The starting design was an antibody Fv modelled against a CENP-V/GFA domain-containing protein from Gammaproteobacteria. Its heavy chain (HC) and light chain (LC) sat mainly on the target's C-terminal loop, with CDR-L1 reaching onto nearby strands.

Target sequence: MYASCLCGQVKLVIKTAFISSSICHCQQCQKSHGAASAAYGVALKSEVEWLSGKKRVRKFASSERVRRGFCKDCGTNIYFYHKDHPNHLDIPLAILDTKPNLTPQCHIFVDSKVGWDPILDDLPQHAQSC

Starting design: VH: QVQLVQSGAEVKKPGASVKVSCKASGYNFTQHLLHWVRQAPGQGLEWMGRINPQSGGAKYAPRLQDRVTMTRDTSTSTVYMELSSLRSEDTAVYYCARINGPRPAYWGQGTTVTVSS VL: DVVMTQSPLSLPVTLGQPASISCKSSQSLLLFRAGNTLNWFQQRPGQSPRRLIYEGSKRDSGVPDRFSGSGSGTDFTLKISRVEAEDVGVYYCMQTLRRPFTFGQGTRLEIK

Backbone model:
């Protein structure tokens, strides 16, 4: 699966299928993406290959244990990283240039969901994550 | 206050159809799926399907897919469940329900459908 | 289809004593990083079902703290720490991992 930022300076490939996929409704995802929610795929960090522009990615510590990488030039969110899962890198599905090999399986952090964007699919909904 | 109010009891002959209504109030009707669940006398609960009230799209349990139709009317905040080619084994209490993960669950009062010759 | 199996199917209990109901699923109900997709319902005689527990262990609003849910994956338990007369009824587990959503057979709780 290929992914890139809006300006095209950051390019990467995810060499294997996502382990899992979810739609996150937490406030940090809402603020980071300027959106009602964000869909992610969990990748093995070792299977993410940076094709170009890795040095253009800046990290933001949105909490003690979370790092969010974004393109410094266009602001596109590239990854979510949690220190409790050091071998994983979570990739926003929206930056994929190719079809995701695993679509979202659930909604998480539904307690923080915005009131104006209803969930009307059959996916399981969780108040928080595990 | 969230309420789901269902239509009254029905007596039908085998081969007929029944259409049960469920009127929702106290919340934004188009923001939550509505489910139908039935319970034969002395038996457990069986999920029949659910409807998306925004689009009108429905999904059904495979056992019932050929005989069940769910529709809605957004102007009256009402969903309908129609079961055709009725058999004696369709005798049950039929419930509509709003079941949304961490949000509170609500159930209608139930509608008794009796199928007898 | 995900098959849900409850035990016991009949549970006579002395007032004030604990009760425990088992629910087993034919498939894991645990989603990676999200949690379990298992609910518990109570149906009192002549009433509609009422949800007690969601996500395997979380109490719904207004449910007394004598009700608790535990377990993960394929094995789940509902416990009532001290049975009261109002607890008489049938208890169901339900999975919402995938369609068709399915219930256990029910456990009838009675006061002996």
């Amino acid at each position: 699966m290929y992914a890139s930022c809006l300006c095209g300076q950051v390019k990467l490939v995810i060499k294997t299928a996502f382990i899992s996929s979810s739609i996150c409704h937490c406030q940090q995802c809402q603020k980071s993406h300027g959106a009602a929610s964000a869909a992610y795929g969990v990748a093995l960090k070792s299977e993410v290959e940076w094709l170009s522009g890795k040095k253009r990615v800046r990290k933001f510590a949105s909490s003690e244990r979370v790092r969010r990488g974004f393109c410094k030039d266009c602001g596109t969110n590239i990854y979510f990283y949690h220190k409790d899962h050091p071998n994983h890198l979570d990739i926003p599905l929206a930056i994929l240039d190719t079809k995701p090999n695993l679509t979202p399986q659930c909604h998480i952090f539904v307690d923080s969901k915005v009131g104006w964007d209803p969930i009307l699919d059959d996916l399981p909904q969780h108040a928080q994550s595990c | 206050q969230v309420q789901l109010v269902q239509s009254g009891a029905e007596v039908k002959k085998p081969g007929a159809s029944v259409k049960v209504s469920c009127k929702a109030s106290g919340y934004n009707f188009t923001q939550h799926l509505l489910h139908w669940v039935r319970q034969a006398p002395g038996q457990g609960l069986e999920w029949m399907g659910r409807i998306n009230p925004q689009s009108g799209g429905a999904k059904y349990a495979p056992r019932l897919q050929d005989r069940v139709t769910m529709t809605r009317d957004t102007s009256t905040s009402t969903v309908y469940m129609e079961l055709s080619s009725l058999r004696s084994e369709d005798t049950a209490v039929y419930y509509c329900a709003r079941i949304n993960g961490p949000r509170p669950a609500y159930w209608g009062q139930g509608t008794t459908v009796t199928v007898s010759s | 289809d995900v098959v849900m199996t409850q035990s016991p199917l009949s549970l006579p209990v002395t007032l004030g004593q604990p009760a425990s109901i088992s629910c087993k699923s034919s498939q894991s109900l645990l989603l990676f990083r999200a949690g379990n997709t298992l609910n518990w319902f109570q149906q009192r005689p002549g009433q509609s079902p009422r949800r007690l527990i969601y996500e395997g262990s979380k109490r719904d609003s207004g449910v007394p703290d004598r009700f608790s849910g535990s377990g993960s994956g394929t094995d789940f338990t509902l416990k009532i720490s001290r049975v009261e007369a109002e607890d008489v009824g049938v208890y169901y587990c339900m999975q919402t991992l995938r369609r068709p959503f399915t219930f256990g057979q029910g456990t009838r709780l009675e006061i002996k």

All structures and binding outcomes here rest on computed predictions, not measurements. Numbering is sequential along each chain, and residues without an HC or LC label belong to the target.

HC L33, HC N52 and HC Q54 gathered around L120, while HC Q31 met P118 and hydrogen-bonded to the G115 backbone. HC R50 and HC R99's counterpart positions differed by chain: it was HC R50 and LC R99 that formed salt bridges with D122. HC P102 lay against V110, Q125 and A127, and HC R103 sat near the like charge of K113. LC L31 and LC T37 flanked P124, LC A34 and LC E55 met H126, and LC F32 and LC R33 engaged the strands. This design was the first reference.

In trial 1, HC L33D + LC R99S was predicted to destabilize the complex severely. The variant could not be placed reliably, so its contacts were unknown. The substitutions put a carboxylate where leucine had met the hydrophobic L120 and removed a salt bridge to D122, and either could have been responsible.

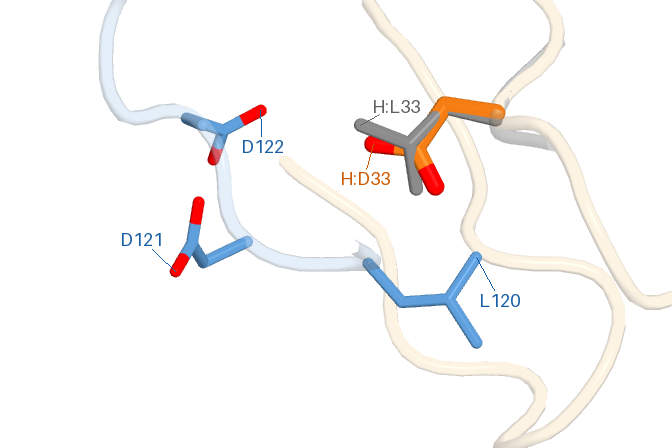
HC L33D overlaid on the reference pose near L120, D121 and D122, with the old side chain gray, the new one orange and target residues blue. Here and below, any dashes link polar atoms that lie close in one sampled model; the text counts only contacts that most of the models share.

Trial 2 combined HC L33V + LC E55S, and strong destabilization was predicted. No dependable pose emerged. Valine is hydrophobic but may have been too short to reach L120. Serine likewise lacks the reach of the glutamate, which had rested against H126 and hydrogen-bonded to the A127 backbone.

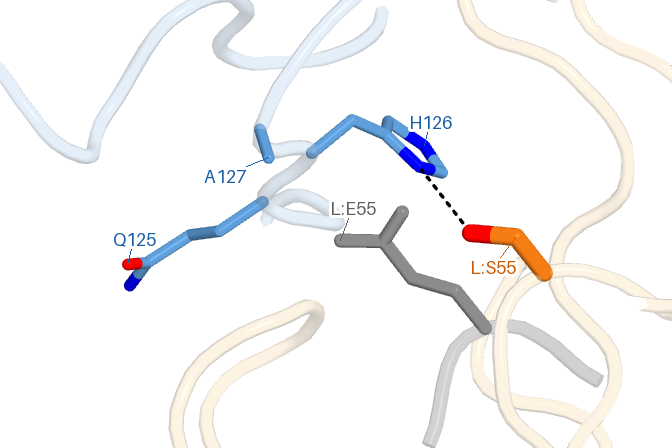
LC E55S beside Q125, H126 and A127.

LC F32S + LC N36S, in trial 3, was predicted to destabilize the complex greatly, leaving the binding mode unresolved. LC F32 had covered S20 and H88, whereas LC N36 had only grazed H126. Loss of the aromatic surface was a plausible cause, although the pairing did not isolate it.

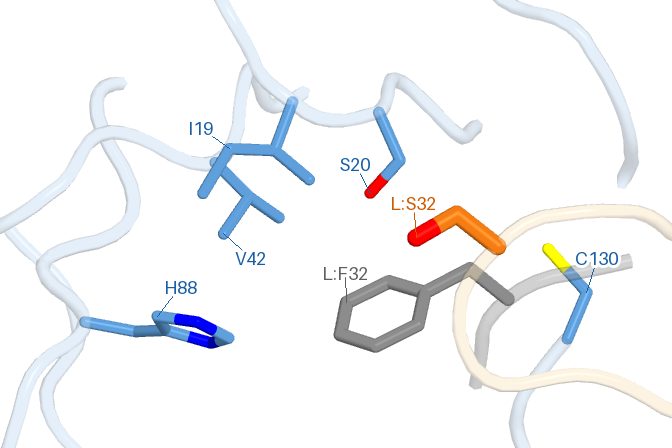
LC F32S with I19, S20, V42, H88 and C130.

For HC Q54W + LC A34F in trial 4, the prediction was a much less stable complex. Large rings replaced a glutamine lying against L120 and an alanine that met H126 through packing and a backbone hydrogen bond. Crowding at either site was possible, but there was no trustworthy pose to confirm it.

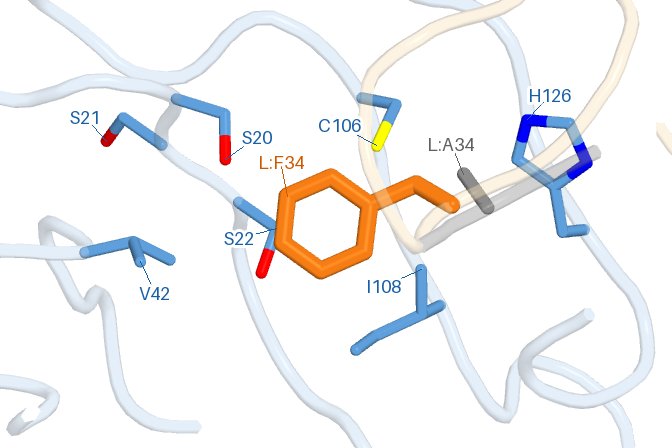
LC A34F among target residues including S20, V42, C106, I108 and H126.

Trial 5 introduced HC T30L, which was predicted to stabilize the complex. Threonine had brushed L120, and leucine brushed both P118 and L120. Extra hydrophobic surface beside these nonpolar residues may have helped, though such faint contacts hardly explained the gain. The variant became the reference.

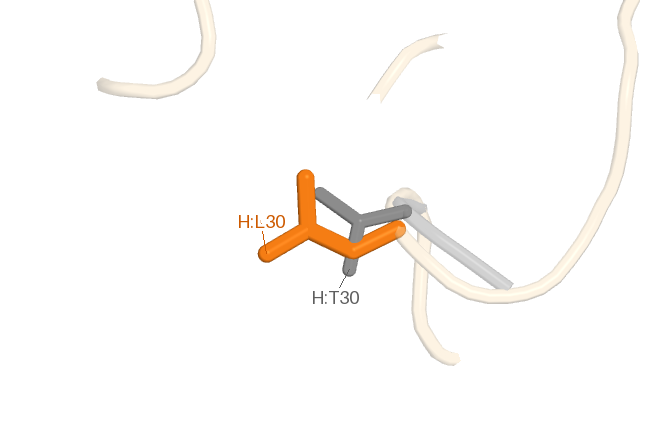
HC T30L, with no target residue close enough to be drawn.

In trial 6, LC K58N + LC R99S was predicted to destabilize the complex sharply, and no reliable placement was found. LC K58 had been marginal to A127, while LC R99 had paired with D122. LC R99S had also featured in trial 1, which suggested that its salt bridge mattered, although it was accompanied by another substitution each time.

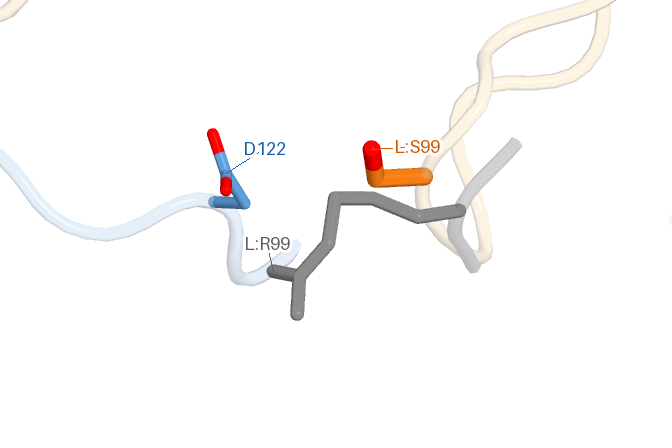
LC R99S next to D122.

Trial 7 paired HC N100L + LC T96F and was predicted to stabilize the complex. LC F96 packed against P124, which threonine had only skimmed, while HC L100 gave up the asparagine's faint contact with Q125. LC E55 also gained a hydrogen bond to H126. Aromatic rings stack well on proline, offering a likely explanation, but HC L100 might also have helped by shaping CDR-H3. Both substitutions joined HC T30L in the reference.

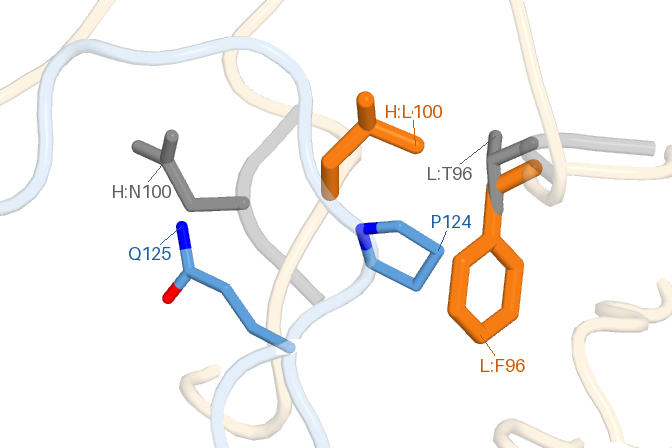
LC T96F and HC N100L with P124 and Q125.

With LC R33N + LC A34S, trial 8 gave a large predicted destabilization and no credible pose. LC R33 had lain along V42 and H85, hydrogen-bonded to H88, formed a salt bridge with D90 and made a backbone-to-backbone hydrogen bond with C130. Short, neutral asparagine probably could not sustain that network. Serine also added a hydroxyl where LC A34 had met H126, and its share of the loss was unknown.

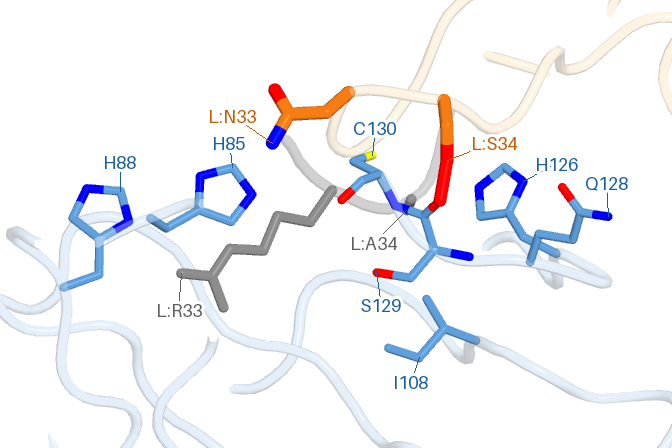
LC R33N and LC A34S with target residues including H85, H88, H126 and C130.

HC Q54R + HC G101T was predicted to stabilize the complex in trial 9. HC R54 kept the contact with L120 and extended it to P118, presumably through its long aliphatic stem. HC T101 hydrogen-bonded to Q125, which glycine had scarcely reached. Together these gains apparently outweighed the loss of the hydrogen bond between LC E55 and H126, and both substitutions were carried into the reference.

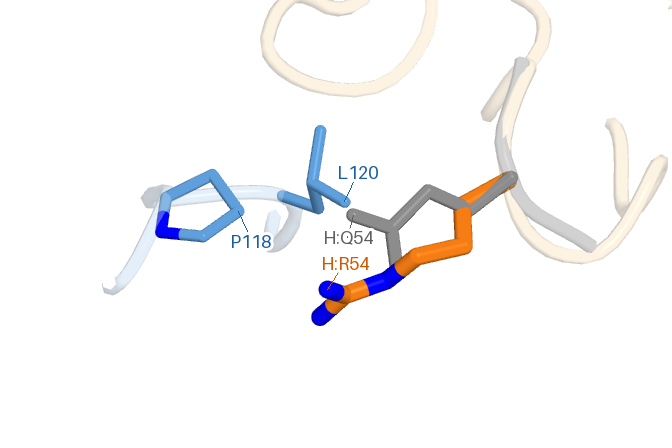
HC Q54R beside P118 and L120.

Trial 10 tested HC R50Y alone, which was predicted to destabilize the complex heavily. The salt bridge with D122 disappeared, and tyrosine lay against A127 instead, suggesting a shifted pose. A neutral ring seemed a poor replacement for a positive charge facing this aspartate.

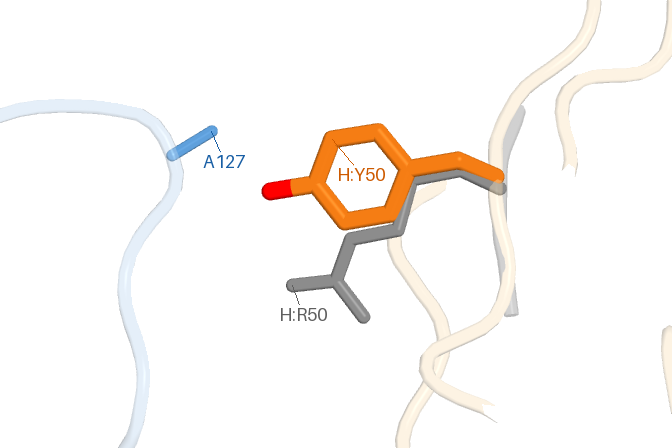
HC R50Y near A127, with the reference binder overlaid on the new pose.

In trial 11, HC A105T was predicted to leave the stability of the complex essentially unchanged. Neither residue made persistent contact with the target. Elsewhere, HC L33 and LC F101 gained packing against D122, and HC R103 hydrogen-bonded to the V110 backbone. These added contacts brought no evident benefit, and the substitution was not kept.

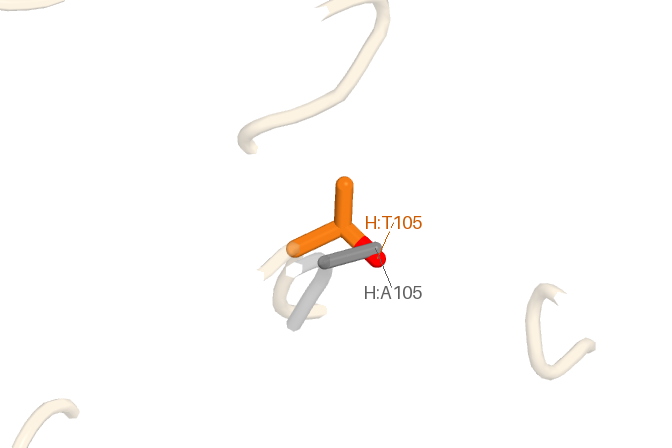
HC A105T, with no target residue near enough to be shown.

HC P102L + LC E55L followed in trial 12 and was predicted to destabilize the complex profoundly. Its pose was uncertain. HC P102 had fitted against V110, Q125, H126 and A127, and its rigid ring may have held CDR-H3 in shape. The leucine replacing LC E55 had no side-chain group able to hydrogen-bond to the A127 backbone. Either change could have accounted for the result.

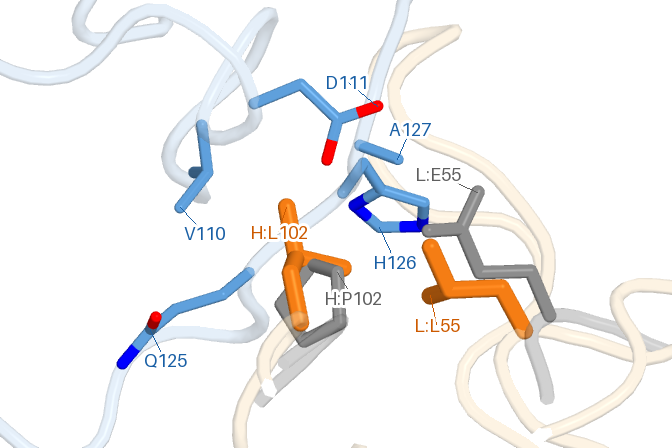
HC P102L and LC E55L overlaid on the reference pose, with V110, D111, Q125, H126 and A127.

Trial 13, HC L33F + HC N52H, yielded a complex predicted to be far less stable. Both original residues had bordered L120, and bulkier rings may have overfilled the space around it. Without a dependable pose, that remained an inference.

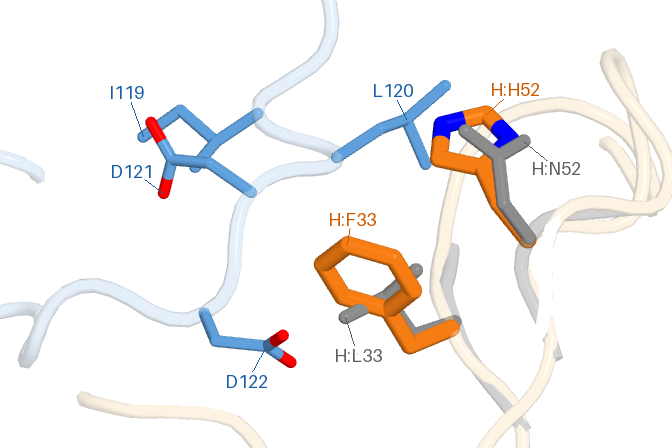
HC L33F and HC N52H overlaid on the reference pose, with I119, L120, D121 and D122.

In trial 14, HC N52T was predicted to destabilize the complex strongly. Asparagine had packed against L120, but threonine held no lasting target contact, and HC T101 lost its hydrogen bond to Q125. The branched side chain may have disturbed the fit beyond its own site.

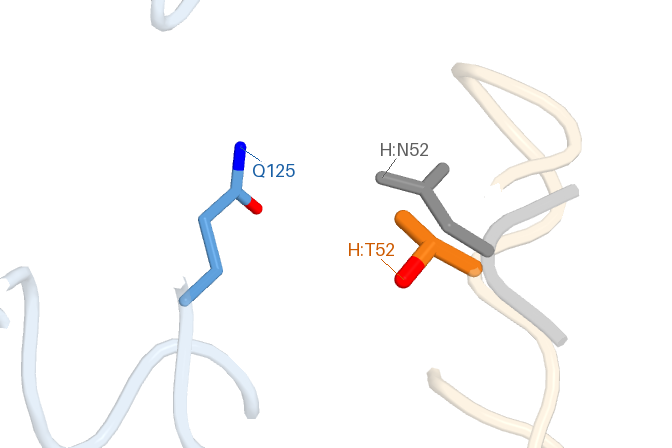
HC N52T with Q125, showing the reference binder overlaid on the new pose.

The best design was therefore the reference from trial 9, carrying HC T30L + HC Q54R + HC N100L + HC G101T + LC T96F. It was predicted to form a far more stable complex than the starting design, with moderate confidence in the modelled interface.

Final design: VH: QVQLVQSGAEVKKPGASVKVSCKASGYNFLQHLLHWVRQAPGQGLEWMGRINPRSGGAKYAPRLQDRVTMTRDTSTSTVYMELSSLRSEDTAVYYCARILTPRPAYWGQGTTVTVSS VL: DVVMTQSPLSLPVTLGQPASISCKSSQSLLLFRAGNTLNWFQQRPGQSPRRLIYEGSKRDSGVPDRFSGSGSGTDFTLKISRVEAEDVGVYYCMQFLRRPFTFGQGTRLEIK

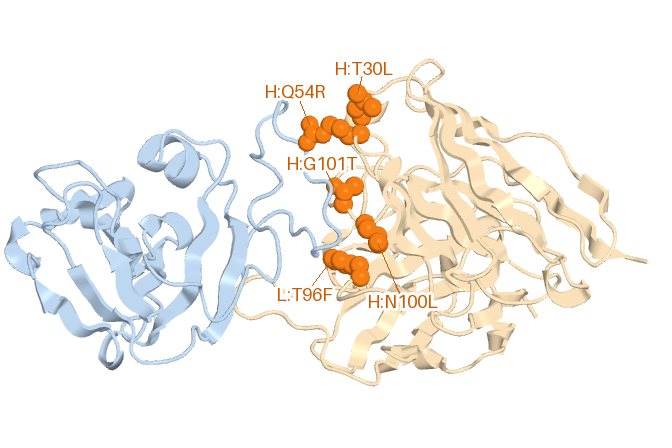
The whole final complex, with the target pale blue, the binder pale orange and side chains that differ from the start as orange spheres.

Overall, the predictions favored a binder that followed the target's C-terminal loop while anchoring on the strands through an aromatic LC F32 and a long, cationic LC R33. Along the loop, they favored positive charges facing D122 at HC R50 and LC R99, and a close fit around L120 from hydrophobic HC L33 and compact HC N52. Near H126 and A127, the preferred designs kept rigid HC P102, small LC A34 and the hydrogen-bond acceptor LC E55.

Predicted gains came with leucine at HC 30, arginine at HC 54 reaching P118, threonine at HC 101 bonding to Q125, and a ring at LC 96 against P124 alongside leucine at HC 100. Of these, only HC T30L was tested alone. The clearest changes to avoid were HC R50Y and HC N52T. Paired substitutions also argued, less directly, against charging or resizing HC L33, enlarging LC A34, replacing HC P102 or LC E55, and shortening LC F32, LC R33 or LC R99.